The target was a DUF2507 domain-containing protein from Bacillales, possibly represented here by just one domain. Its binding site lay mostly on strands, with contributions from helical and loop residues, and mixed hydrophobic side chains with charged ones.

Target sequence: MEGYKMKTIPTFGYEIIRDHLLPSILGKHEEDVLYWAGKEIARKFPLFSMDELPSFFMEAGWGQLVLEKETKDELHYILLTTEELPLNIVQRCFRLEAGFLAEQKQKQLGYLTECYEEKDNDKHVVKFTLKWDLKEKI

The starting design was a 92-residue minibinder: SLRPEDYPSPEAYRKAVNFKNGQPIAQYMATDMADKAGAKSIREFLADPESFAAFRDQLLRGLKSQGLSEAEARELIELLLADPENAAFLAQ

Co-folded model of the target and the binder:
Amino acid sequence: MEGYKMKTIPTFGYEIIRDHLLPSILGKHEEDVLYWAGKEIARKFPLFSMDELPSFFMEAGWGQLVLEKETKDELHYILLTTEELPLNIVQRCFRLEAGFLAEQKQKQLGYLTECYEEKDNDKHVVKFTLKWDLKEKI
Amino acid sequence: SLRPEDYPSPEAYRKAVNFKNGQPIAQYMATDMADKAGAKSIREFLADPESFAAFRDQLLRGLKSQGLSEAEARELIELLLADPENAAFLAQ
């Protein structure tokens, strides 16, 4: 990959699938199905460590993922836009990314982990909170 | 976007990418931390030494999460703080 010039597609093509096709097909099930699908993507593309997340997000066209803070049972990330990758914060369902994050952390940690997302339209970011239950081993 | 062939070395390219990616992180964190502290402005928030130290610590963690070593992240913070455009943003 890094020894090759990466192939690209127009951002509009990704937006058609992500912001128009999927919502139209899934309807009221979009949030739950995308959360499950995000976990499935994580199983297909397992990362060695959480340090690989920012690169994966950028390569997937998901945005710039930044660790904000970590506590004993939570991880807090923010998702930023860039000039090259403007995110449709208002329209897009970010349950896909939340599911991916939850599964990646759960696989690496070994405890039941869920991820919640919250849009901050004023600052134009998406916030992700991963939370695990130290009493629920997987 | 930045292209590796436009730089004299892979290290020069890496530093340019890190700077480009770090600027929005620094601006977001300063804004968000100032807001949460109830400050009237980013400048007012950062004028307090304890708040400035907290901002630097937060930024360091964010940059290290991008794959930078601690040394790389500390160097980048100084470059971001010295950059005229970013300095103007933080003085708002």
């Amino acid at each position: 990959m890094e020894g090759y010039k990466m192939k690209t597609i127009p951002t509009f093509g990704y937006e058609i699938i992500r912001d128009h096709l999927l919502p139209s097909i899934l309807g009221k099930h979009e949030e739950d199905v995308l959360y499950w699908a995000g976990k499935e993507i994580a199983r297909k593309f397992p990362l060695f460590s959480m340090d690989e997340l920012p690169s994966f997000f950028m390569e997937a066209g998901w945005g710039q993922l930044v660790l904000e803070k970590e506590t004993k049972d939570e991880l807090h990330y923010i998702l930023l836009t860039t000039e090259e990758l403007p995110l449709n914060i208002v329209q897009r369902c970010f349950r896909l990314e939340a599911g991916f994050l939850a599964e990646q952390k759960q696989k690496q940690l070994g405890y039941l982990t869920e991820c919640y997302e919250e849009k901050d339209n004023d600052k134009h970011v998406v916030k992700f909170t991963l939370k695990w239950d130290l009493k629920e081993k997987i | 976007s930045l292209r590796p062939e436009d730089y004299p070395s892979p290290e020069a390219y890496r530093k340019a990418v890190n700077f480009k990616n770090g600027q929005p992180i620094a601006q977001y964190m300063a804004t968000d931390m100032a807001d949460k502290a109830g400050a009237k402005s980013i400048r007012e928030f950062l004028a307090d030494p304890e708040s400035f130290a907290a901002f630097r610590d937060q930024l360091l963690r964010g940059l290290k999460s991008q794959g930078l070593s601690e040394a790389e992240a500390r160097e980048l913070i100084e470059l971001l703080l010295a950059d005229p455009e970013n300095a103007a943003f933080l003085a708002q």

Every structure and binding outcome described here came from computational prediction rather than measurement.

On the binder's first helix, Ile25 and Tyr28 covered a target patch that included Val66, Ile78, Leu80 and Val125, while Lys20, Asp35 and Lys36 formed salt bridges. The third helix made hydrogen bonds to the backbone of the target strand carrying Leu65, Leu67 and Glu68. Each mutant was built from, and compared with, the best binder so far, called the current lead.

## Mutant 1: Ser1Gly

Ser1Gly left predicted affinity about the same, and the starting design remained the current lead. The serine, in the binder's opening loop, had rested against target Glu84. Glycine only grazed that residue, suggesting the contact was worth little.

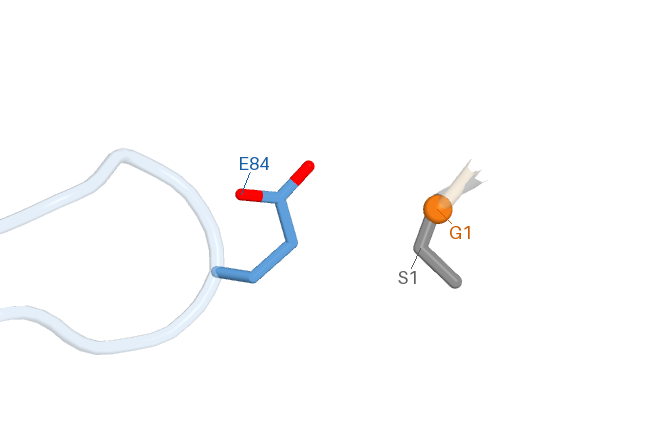
Ser1Gly beside target Glu84, with the old side chain in gray, the new residue in orange and the target in blue. Dashes in these pictures mark polar contacts in a single prediction; the discussion ignores those that don't recur across predictions.

## Mutant 2: Arg14Lys

Arg14Lys was predicted to improve binding, and this mutant became the current lead. The swap preserved a positive charge on the first helix. Neither side chain made a lasting contact with the target, so the contacts did not explain the gain.

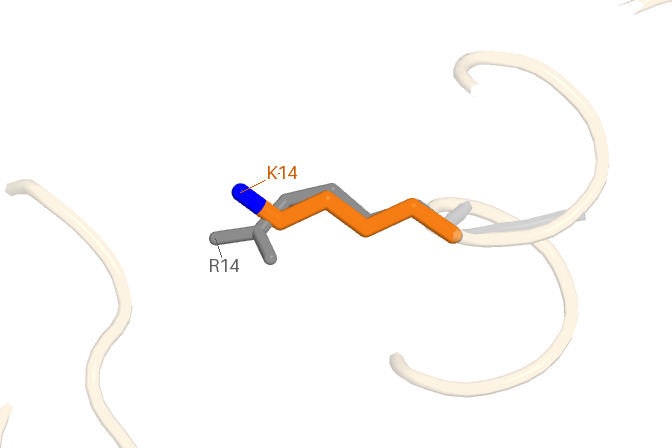
Arg14Lys, with no target residue near enough to draw.

## Mutant 3: Pro24Ile and Ser65Thr

With Pro24Ile and Ser65Thr together, computed binding went down sharply, and both were discarded. On the first helix, proline had brushed target Gln64 and Leu80, whereas isoleucine lay against Thr81 and Thr82. On the third, threonine lost serine's packing and hydrogen bond to the backbone of target Leu67, perhaps because its extra methyl group fitted poorly.

Other contacts shifted too: binder Asn21 and Tyr28 gained hydrogen bonds, while Lys20 lost its salt bridge to target Glu84. Neither mutation could be blamed alone.

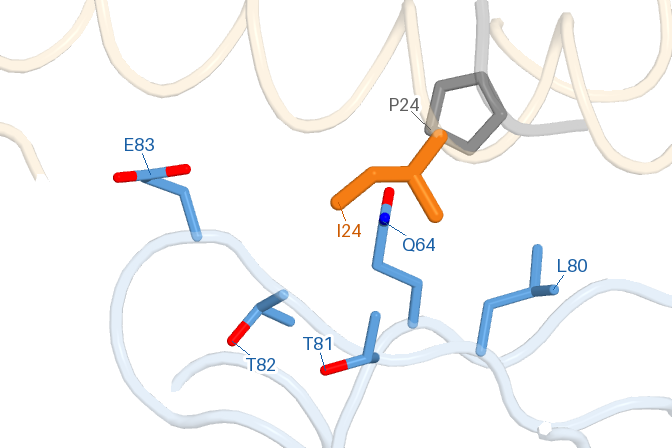
Pro24Ile with target Gln64, Leu80, Thr81, Thr82 and Glu83.

## Mutant 4: Gln66Glu

The Gln66Glu mutant was predicted to bind worse and was dropped. This third-helix glutamine had hydrogen-bonded to the backbone of target Leu65, but glutamate leaned on Pro54 instead. Binder Gln58 also stopped packing against target Glu68. An amide can donate a hydrogen bond to a backbone carbonyl and a carboxylate cannot, which plausibly explained the loss.

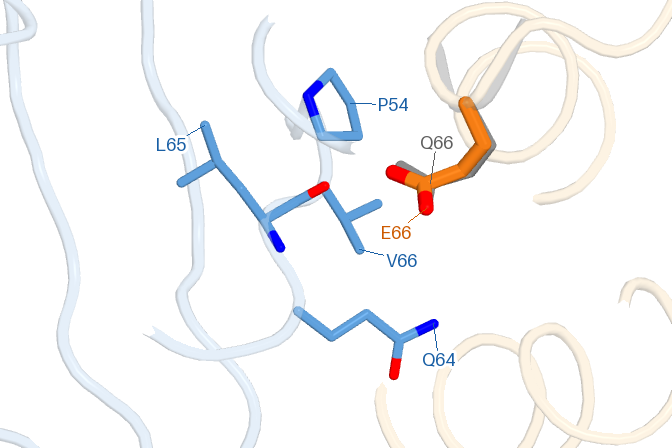
Gln66Glu near target Pro54, Gln64, Leu65 and Val66.

## Mutant 5: Pro24Leu and Met29Leu

Combining Pro24Leu and Met29Leu on the first helix made the modelled interaction weaker, so neither was kept. Leu24 reached target Thr82, while Leu29 gave up methionine's faint contact with target Val66 and Leu67. Replacing the rigid proline may have altered how the helix sat, or leucine may have lacked methionine's reach. The paired change could not separate these possibilities.

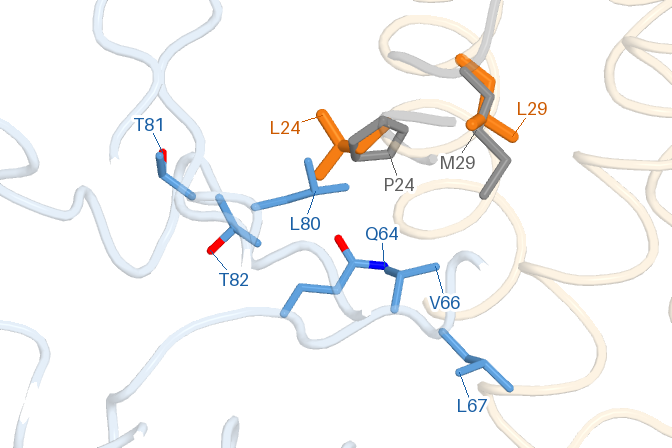
Pro24Leu and Met29Leu with target Gln64, Val66, Leu67, Leu80, Thr81 and Thr82.

## Mutant 6: Asn21Arg and Arg61Leu

Asn21Arg and Arg61Leu together increased predicted affinity, and both entered the current lead. Binder position 21, on the first helix, kept its hydrogen bond to target Gln64, made through its own backbone. On the third helix, Arg61 had only skimmed target Leu67 and Glu68, but leucine settled against Leu67. That hydrophobic pairing seemed the likelier source of the gain, though this mutant alone could not establish it.

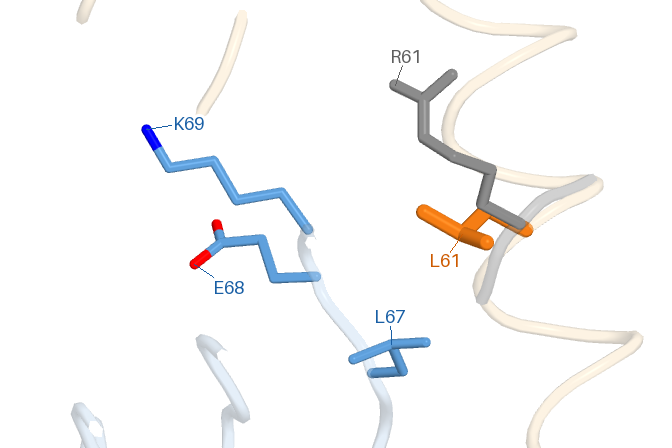
Arg61Leu alongside target Leu67, Glu68 and Lys69.

## Mutant 7: Met29Phe

With Met29Phe, the modelled interaction got stronger, giving a new current lead. Where methionine had made only glancing contact from the first helix, phenylalanine pressed against target Val66, Glu68 and Ile78. Its broad, rigid ring probably covered the strand surface more fully. Binder Lys20 also gained a salt bridge to target Glu83.

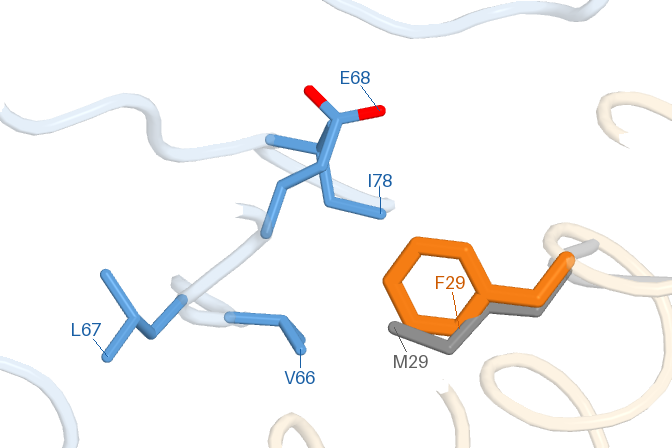
Met29Phe with target Val66, Leu67, Glu68 and Ile78.

## Mutant 8: Arg21Gln

Arg21Gln made little difference to computed binding, so arginine stayed. The hydrogen bond to target Gln64 survived, as expected for a bond made by the binder's backbone. The salt bridge from binder Lys20 to target Glu83 disappeared at no evident cost.

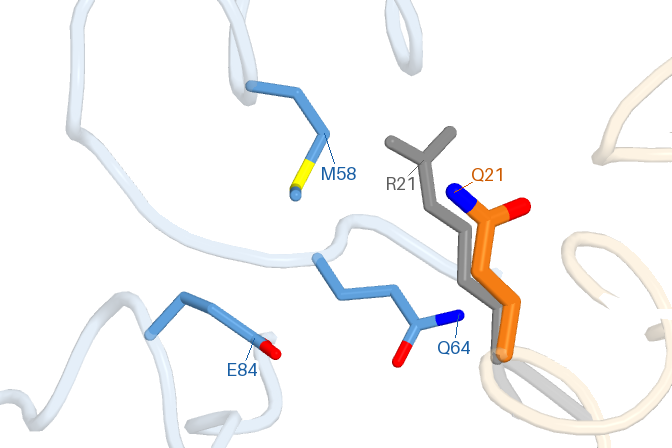
Arg21Gln near target Met58, Gln64 and Glu84.

## Mutant 9: Arg21Asn

Arg21Asn restored the starting residue and was predicted to bind about as well as the current lead, which kept arginine. The binder's backbone again held on to target Gln64. Since undoing this mutation cost so little, Arg61Leu was the probable reason for the gain in mutant 6.

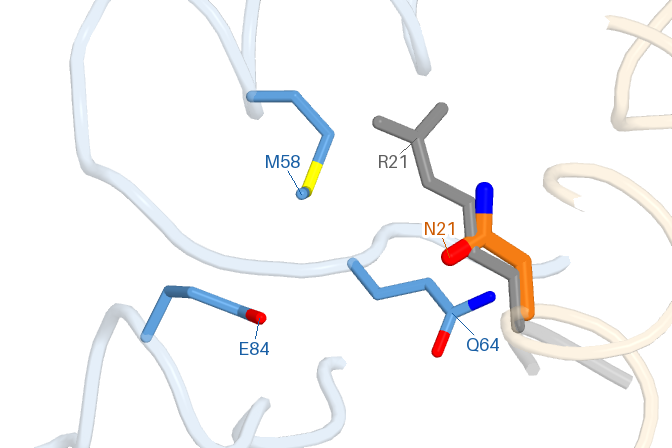
Arg21Asn near target Met58, Gln64 and Glu84.

## Mutant 10: Asp32Ala and Leu61Pro

Asp32Ala with Leu61Pro was predicted to impair binding, and the pair was set aside. Alanine removed a first-helix negative charge close to target Glu68 while still touching Lys123. Proline, however, scarcely reached target Leu67, and binder Phe29 lost its packing against target Val66.

Proline lacks the backbone hydrogen that helps hold a helix together. Disturbing the third helix may therefore have outweighed any relief of charge repulsion, although neither mutation was tested alone.

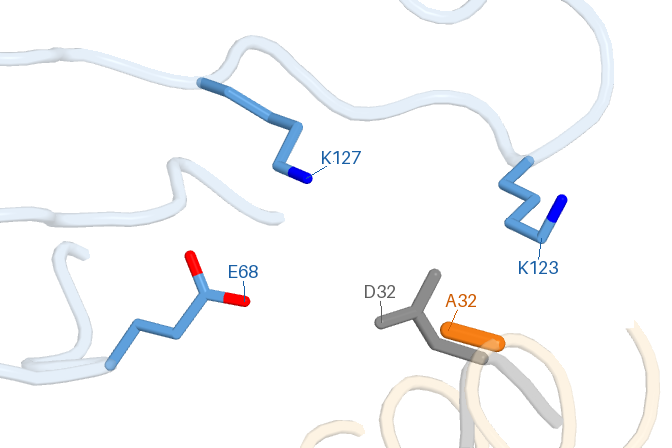
Asp32Ala among target Glu68, Lys123 and Lys127.

## Mutant 11: Gln58Met

After Gln58Met, predicted affinity decreased, and glutamine was retained. Methionine lay against target Glu68 but could not replace the hydrogen bond that this third-helix glutamine had made to its backbone. Binder Leu61 also lost its packing against target Leu67. The position appeared to need a polar group rather than just a side chain of similar size.

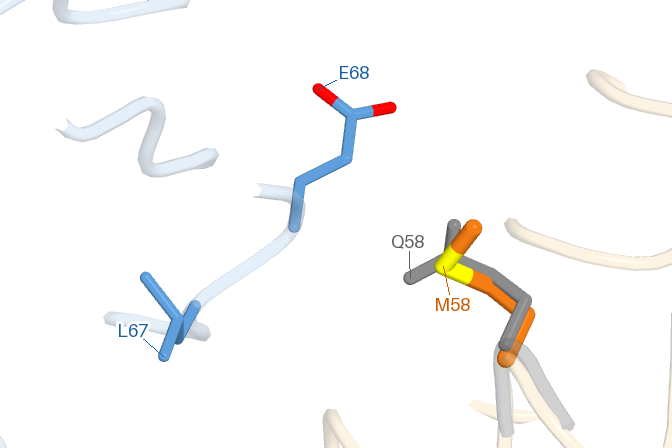
Gln58Met beside target Leu67 and Glu68.

## Mutant 12: Phe29Tyr

Phe29Tyr left the modelled interaction about as strong as before and was not adopted. Tyrosine still rested on target Glu68 and Ile78 and added a hydrogen bond to Glu68, but no longer packed against Val66. The binder also lost the Leu61 contact with target Leu67 and the Lys20 bridge to target Glu83. The new bond may have offset these losses.

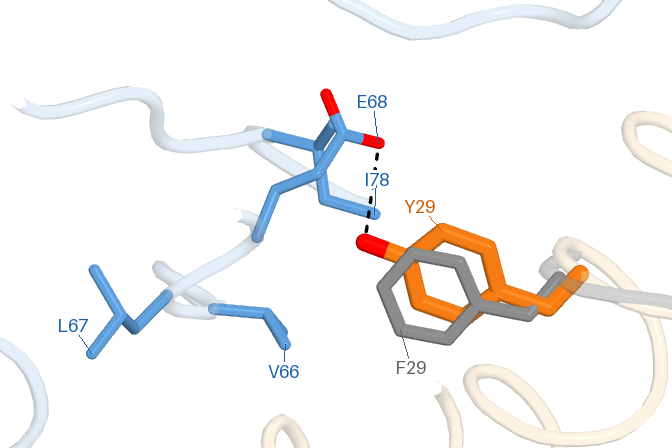
Phe29Tyr with target Val66, Leu67, Glu68 and Ile78.

## Mutant 13: Lys20Tyr

With Lys20Tyr, computed binding held roughly steady, and the current lead stood. The first-helix lysine had formed salt bridges with target loop residues Glu83 and Glu84, whereas tyrosine simply lay against Glu84. Either that packing compensated, or the bridges had contributed little.

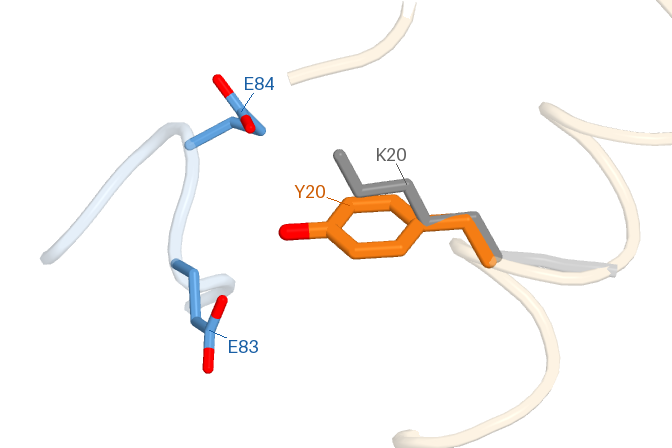
Lys20Tyr beside target Glu83 and Glu84.

## Mutant 14: Ser51Asn

Ser51Asn was predicted to leave binding essentially unchanged and was not carried forward. Neither small polar residue made a persistent target contact from this part of the third helix, consistent with the lack of effect.

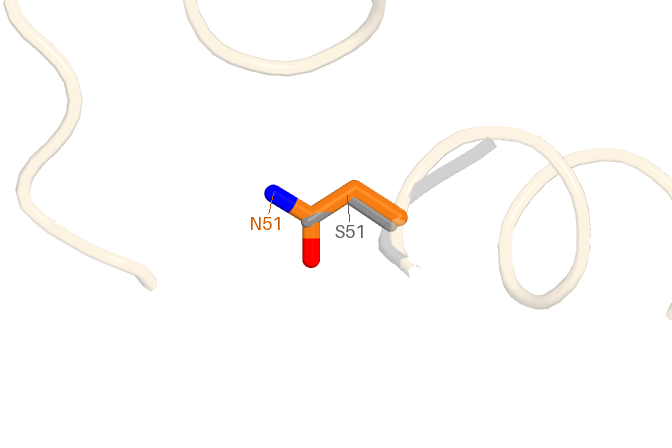
Ser51Asn, with no target residue near enough to draw.

## Mutant 15: Lys20Gln

Lys20Gln had no clear effect on predicted affinity, so lysine remained. Glutamine gave up the salt bridges and only brushed target Glu83 and Glu84. With little packing to compensate, this suggested that the bridges were dispensable, as surface charge pairs often are when water competes for them.

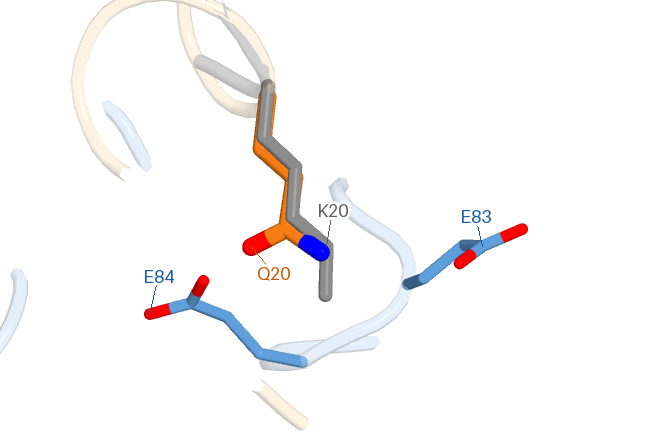
Lys20Gln beside target Glu83 and Glu84.

## Mutant 16: Lys36Arg and Ser65Glu

The mutant carrying Lys36Arg and Ser65Glu was predicted to bind far worse and was rejected. On the first helix, arginine behaved like lysine, pairing with target Glu68 while sitting near the like-charged Lys127. Glutamate still touched target Leu67 but lost serine's hydrogen bond to its backbone. A larger, charged residue at binder position 65 was thus the likelier cause, though the mutations were not separated.

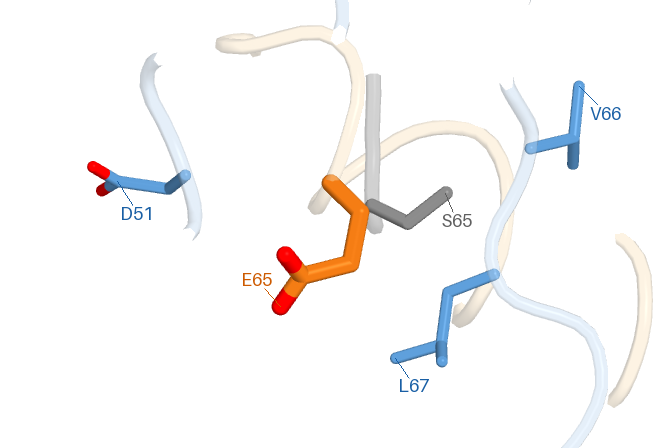
Ser65Glu with target Asp51, Val66 and Leu67.

## What the target wanted from a binder

The best design was mutant 7, which carried Arg14Lys, Asn21Arg, Met29Phe and Arg61Leu. It was predicted to bind far better than the starting design, and its interface was modelled with confidence.

Final sequence: SLRPEDYPSPEAYKKAVNFKRGQPIAQYFATDMADKAGAKSIREFLADPESFAAFRDQLLLGLKSQGLSEAEARELIELLLADPENAAFLAQ

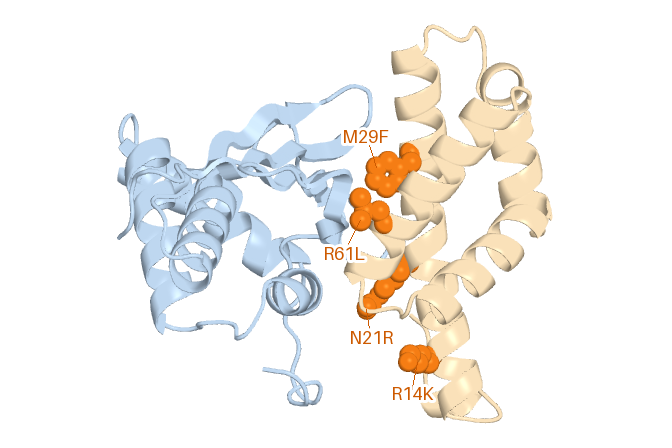
The final complex, with the target in pale blue, the binder in pale orange and the side chains that differ from the start as orange spheres.

The predictions favored hydrophobic cover over the target's strands. That meant an aromatic ring at binder position 29, either phenylalanine or tyrosine, and probably leucine at 61 against target Leu67. Binder Ile25 and Tyr28 supplied further packing, and Asp35 and Lys36 paired with target Lys123 and Glu68, though their individual contributions went untested.

On the third helix, the predictions favored neutral polar side chains that could hydrogen-bond to the target's backbone: Gln58, Ser65 and Gln66. Every mutant that lost one of these bonds had lower predicted affinity, with the cleanest evidence coming from the glutamines, which were changed singly.

Binder positions 20 and 21 tolerated the alternatives tried, as did 1 and 51, while lysine was preferred to arginine at 14 for no visible reason. The predictions argued against methionine at 58 and glutamate at 66. More tentatively, because the evidence came from paired mutations, they also disfavored replacing Pro24, enlarging Ser65, or placing leucine at 29 or proline at 61.